Q: The target is a response regulator from Gemmobacter: MSDPRIIHVDDCPDIRVLVKIALETVAGLPLVQFESGDEVVRHAQDIEADLFLLDVMMPGLTGPQAFQQLRAMPRFSATPAIFLTAKATERELKDLKGPGILGTITKPFDALTLGQQIRALWDASLFGRVA

The starting nanobody, numbered sequentially along its chain, is: QVQLVESGGGLVQAGGTLKLSCAASGSTSGIFLMAWYRQAPGKQRELVASIFRAAIPDYADSVKGRFTISKDNAENTLYLRMNSLKPEDTAVYYCKAMSQSPSGYDHYWGQGTQVTVSS

A: All structures and binding effects discussed here are computed, and none has been measured.

Q: What does I56M, in the binder's CDR2, do?

A: It makes a poorer predicted binder, so the starting design remains the current lead. I56 rests against I21 and T25 on a target helix, whereas the methionine version cannot be placed on the target with confidence. Both side chains are hydrophobic, so this patch may prefer a compact, branched one to a long, flexible one.

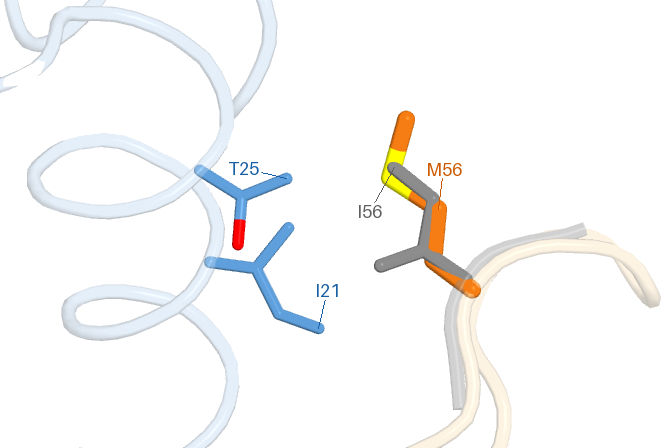
I56M is shown beside target I21 and T25, with the old side chain gray, the new one orange and target residues blue. Only one of the repeated predictions is pictured each time, with dashes for its possible hydrogen bonds; the discussion ignores those that don't recur across predictions.

Q: The next round pairs I31V in CDR1 with F52Y in CDR2. How do they fare?

A: Together they give a better predicted binder, which becomes the current lead. Binder position 31 has no consistent contact before or after. Y52 keeps the phenylalanine's contacts with target L18, I21 and A111, reaches L112, and hydrogen-bonds to D110. Tyrosine plausibly suits a hydrophobic patch with a polar edge, but neither mutation is tested alone, so the credit cannot be assigned.

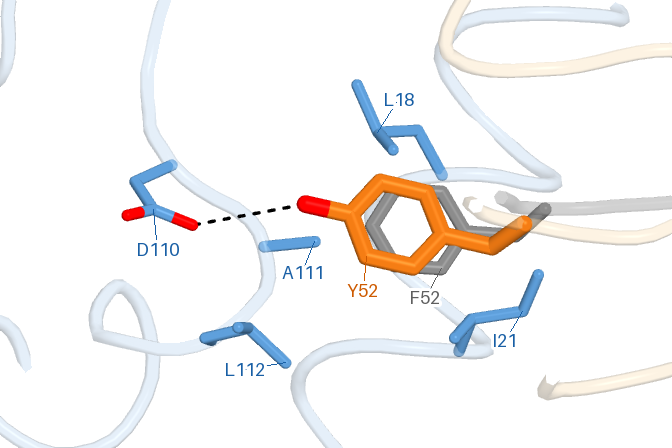
F52Y is shown with target L18, I21, D110, A111 and L112.

Q: What about Y105H, in CDR3?

A: This is a far poorer predicted binder than the current lead. The binder's Y105 lies against target I15, K107 and P108 and hydrogen-bonds to the backbone of F109, linking the helix to a neighbouring loop. With histidine, no reliable complex emerges. Its smaller, more polar ring probably cannot both cover that surface and reach the backbone.

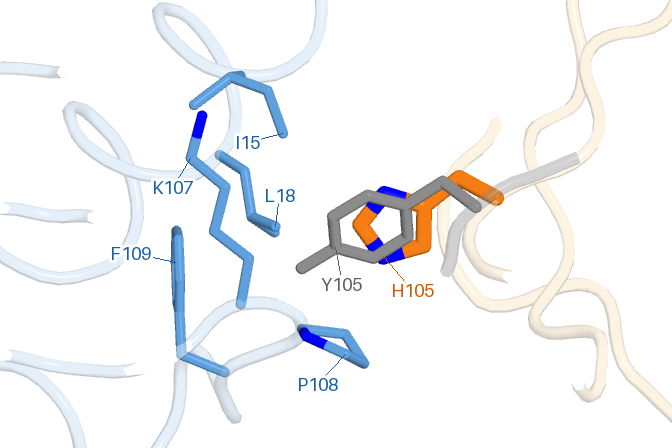
Y105H is shown with target I15, L18, K107, P108 and F109.

Q: And Y105F?

A: The design is again a poorer predicted binder, though by less than with histidine. Phenylalanine keeps the six-membered ring but lacks the hydroxyl, the likely partner of the target's F109 backbone. Its placement on the target is uncertain too, which suggests that the ring alone is not enough.

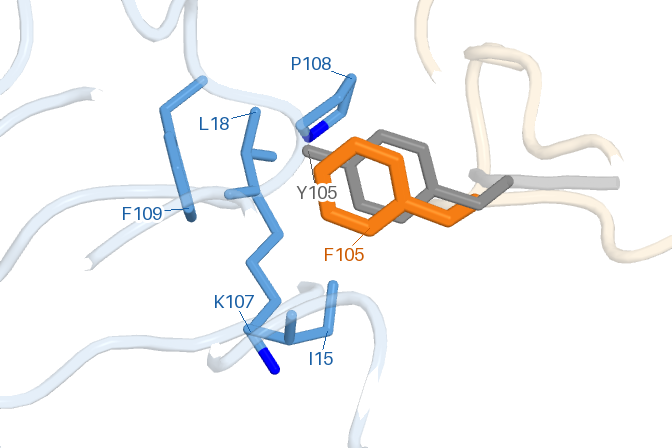
Y105F is shown among target I15, L18, K107, P108 and F109.

Q: How does Y105I compare with the current lead?

A: It is a far poorer predicted binder, with no dependable binding arrangement. Isoleucine is hydrophobic, but offers neither a flat face for target P108 and its neighbours nor a side-chain hydrogen bond. Since phenylalanine costs less, shape seems to matter here as well as hydrophobicity.

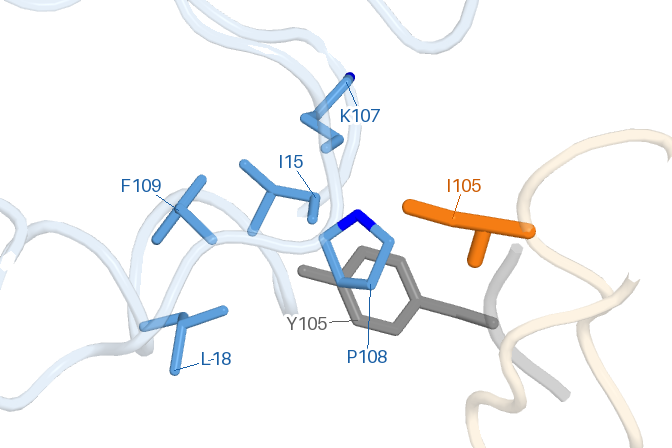
Y105I is shown against target I15, L18, K107, P108 and F109.

Q: Next door in CDR3, what comes of G104Y?

A: The result is about as good a predicted binder as the current lead, and the mutation is not kept. Glycine only grazes target P108, and the much larger tyrosine does no more. Elsewhere, the binder's Y105 gains contact with target L18, while Y52 loses its hydrogen bond to D110. These shifts may offset each other.

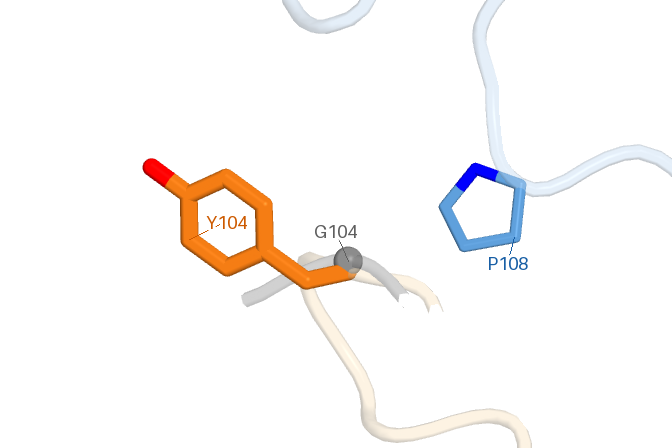
G104Y is shown next to target P108.

Q: Back in CDR2, what does Y52M do?

A: A far poorer predicted binder results. Y52 spans target L18 and I21 on the helix and A111 and L112 on the loop, and also bonds to D110. With methionine, the prediction settles on no trustworthy complex. A flexible chain is probably a weak substitute for a broad, rigid ring across this patch.

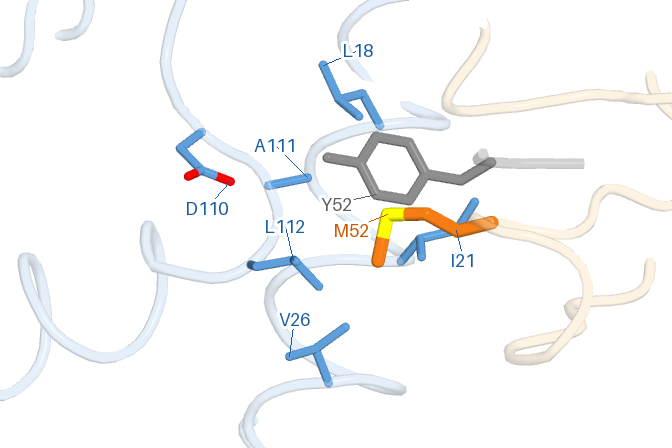
Y52M is shown with target L18, I21, V26, D110, A111 and L112.

Q: What happens with Y105R?

A: It too yields a far poorer predicted binder, whose position on the target is unresolved. Arginine can donate hydrogen bonds, but it would bring a positive charge near target K107 and the hydrophobic I15. Taken together, the substitutions suggest that this site wants tyrosine's combination of an uncharged ring and a hydroxyl.

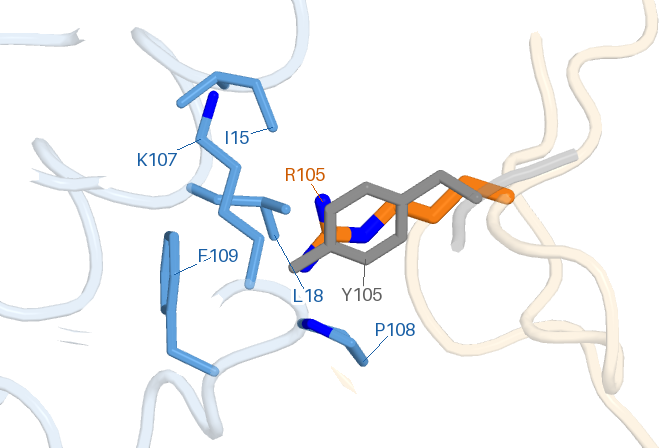
Y105R is shown beside target I15, L18, K107, P108 and F109.

Q: How does Q100S, also in CDR3, turn out?

A: The serine version is a better predicted binder and takes over as the current lead. Glutamine and serine both sit against target P108, so the contacts do not explain the gain. One possibility is that a short side chain makes the same contact with less flexibility to give up.

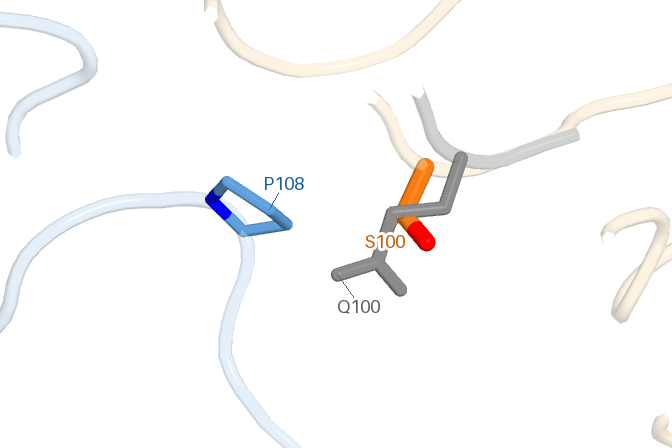
Q100S is shown against target P108.

Q: And K96F, at the base of CDR3?

A: That makes a far poorer predicted binder. The binder's K96 lies against target D14 and forms a salt bridge with it, while the phenylalanine design has no credible placement. Putting a nonpolar ring beside the carboxylate would remove its charged partner and could shield it from water, a likely reason for the loss.

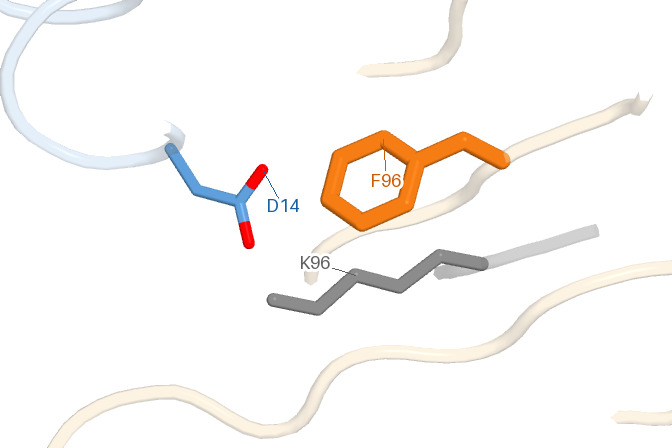
K96F is shown with target D14.

Q: What does G104K bring?

A: It leaves the design an essentially unchanged predicted binder, so glycine stays. Like glycine, lysine merely brushes target P108. With both an aromatic and a charged side chain making little difference, binder position 104 appears to lie at the tolerant rim of the interface.

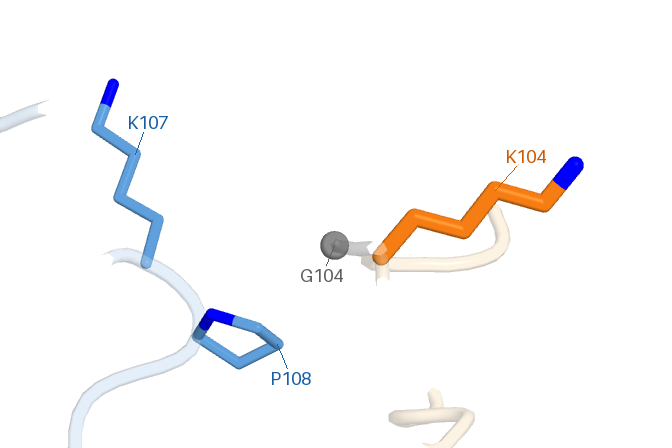
G104K is shown near target K107 and P108.

Q: This round combines S50N and Y52W in CDR2. What is the outcome?

A: The pair gives a far poorer predicted binder. In the current lead, S50 lightly touches target V17, and Y52 covers L18, I21 and A111, now without the bond to D110. The double mutant cannot be positioned reliably. Both replacements are larger and could crowd the helix, but this round cannot say which is responsible.

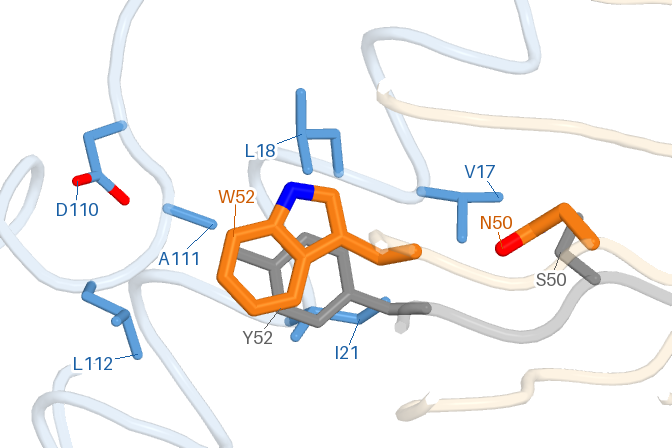
Y52W and S50N are shown with target V17, L18, I21, D110, A111 and L112.

Q: In CDR1, how does F32I fare?

A: It produces a far better predicted binder, which becomes the current lead. F32 presses against target L18, whereas isoleucine only skims it. Meanwhile the binder's L33 gains contact with target V17 and M98 with I15, although S100 loses its contact with P108. The bulky ring may have been keeping its neighbours from settling onto the helix.

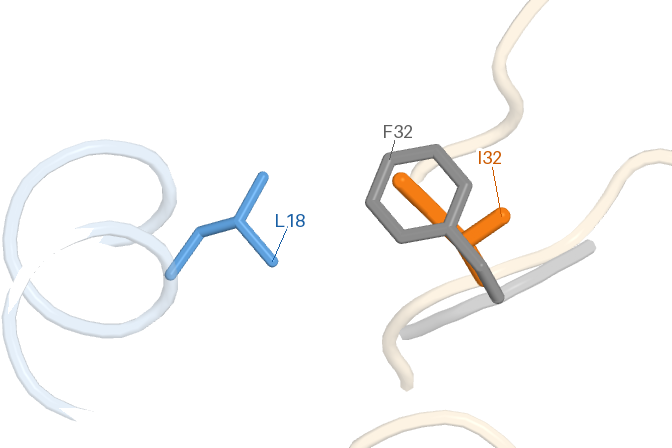
F32I is shown beside target L18.

Q: What about M98K, in CDR3?

A: The design becomes a far poorer predicted binder. M98 lies against target D14 and I15. Lysine forms a salt bridge with D14 and touches L18, but gives up I15. The binder's I32 and L33 also come against L18, and L33 loses V17. Since K96 already pairs with D14, another positive charge may add little while costing a well-fitted hydrophobic contact. A new salt bridge does not guarantee a gain.

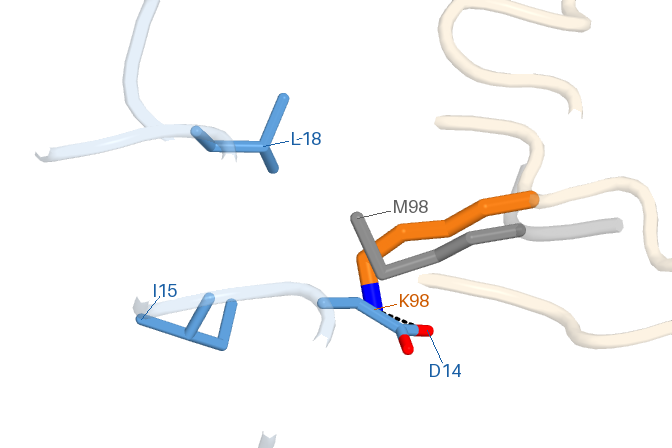
M98K is shown with target D14, I15 and L18.

Q: What does S50N do by itself?

A: It is a far poorer predicted binder than the current lead. Serine now sits against target V17, and asparagine does too. Elsewhere, the binder's M98 gains target L18 and H107 gains D14, while D58 loses its close packing with K20. The binder's K64 also moves away from the like-charged K20. The larger polar group may shift how the nanobody sits. This mutation could have contributed to the earlier pair's loss, which leaves tryptophan at 52 unjudged.

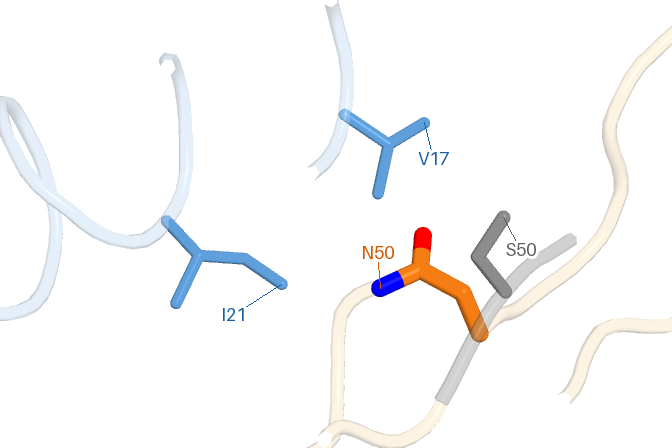
S50N is shown near target V17 and I21.

Q: And D58H, further along CDR2?

A: This is a comparable predicted binder, and the current lead stands. D58 touches target K20 and I21 and forms a salt bridge with K20. Histidine touches V17 and K20 without that bridge. The binder's L33 loses V17, and K64 is no longer close to K20. Either the bridge contributes little, or the new packing and reduced repulsion make up for it.

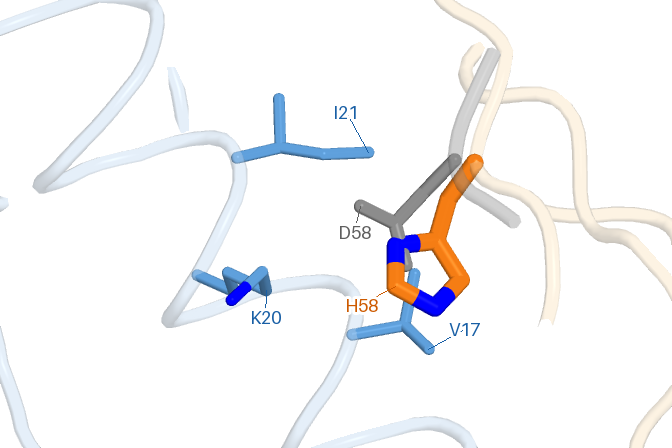
D58H is shown with target V17, K20 and I21.

Q: What follows from I32V, in CDR1?

A: Valine makes a better predicted binder, and the mutation is kept. I32 just reaches target L18, while V32 has no lasting target contact. The binder's D58 gains target V17, S100 regains P108, and K64 leaves the vicinity of K20. As with F32I, less bulk here seems to let other residues fit better.

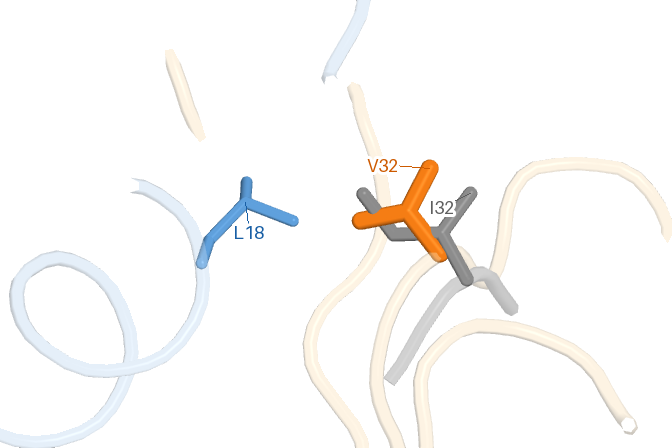
I32V is shown near target L18.

Q: Which design is best overall?

A: The one carrying I31V, F32V, F52Y and Q100S. It is a far better predicted binder than the start, and its interface is modelled with confidence.

Its sequence is: QVQLVESGGGLVQAGGTLKLSCAASGSTSGVVLMAWYRQAPGKQRELVASIYRAAIPDYADSVKGRFTISKDNAENTLYLRMNSLKPEDTAVYYCKAMSSSPSGYDHYWGQGTQVTVSS

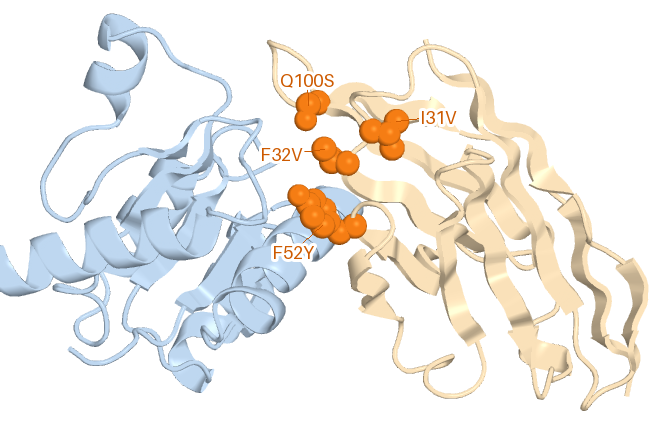
The whole final complex is shown with the target pale blue, the binder pale orange and the side chains that differ from the start as orange spheres.

Q: What does this target want from a binder?

A: The predictions favor covering the target helix from P13 to T25 together with the loop around K107 to A111. Target D14 wants polar partners, supplied by a salt bridge from the binder's K96 and a hydrogen bond from framework Y37. Around them, binder L33, L47, I56 and M98 provide hydrophobic contact along the helix.

Aromatic rings join helix to loop. Binder position 105 favors tyrosine over every alternative tried, probably because it both covers I15, L18, K107 and P108 and bonds to the F109 backbone. Y52 covers target L18, I21 and A111, though its bond to D110 does not persist.

Small side chains are favored at binder positions 32, 50 and 100. Position 104 is tolerant, and 58 accepts histidine despite losing the salt bridge to target K20. The predictions argue against bulk at 32, asparagine at 50, methionine at 52 or 56, a nonpolar ring at 96, lysine at 98 and replacing Y105.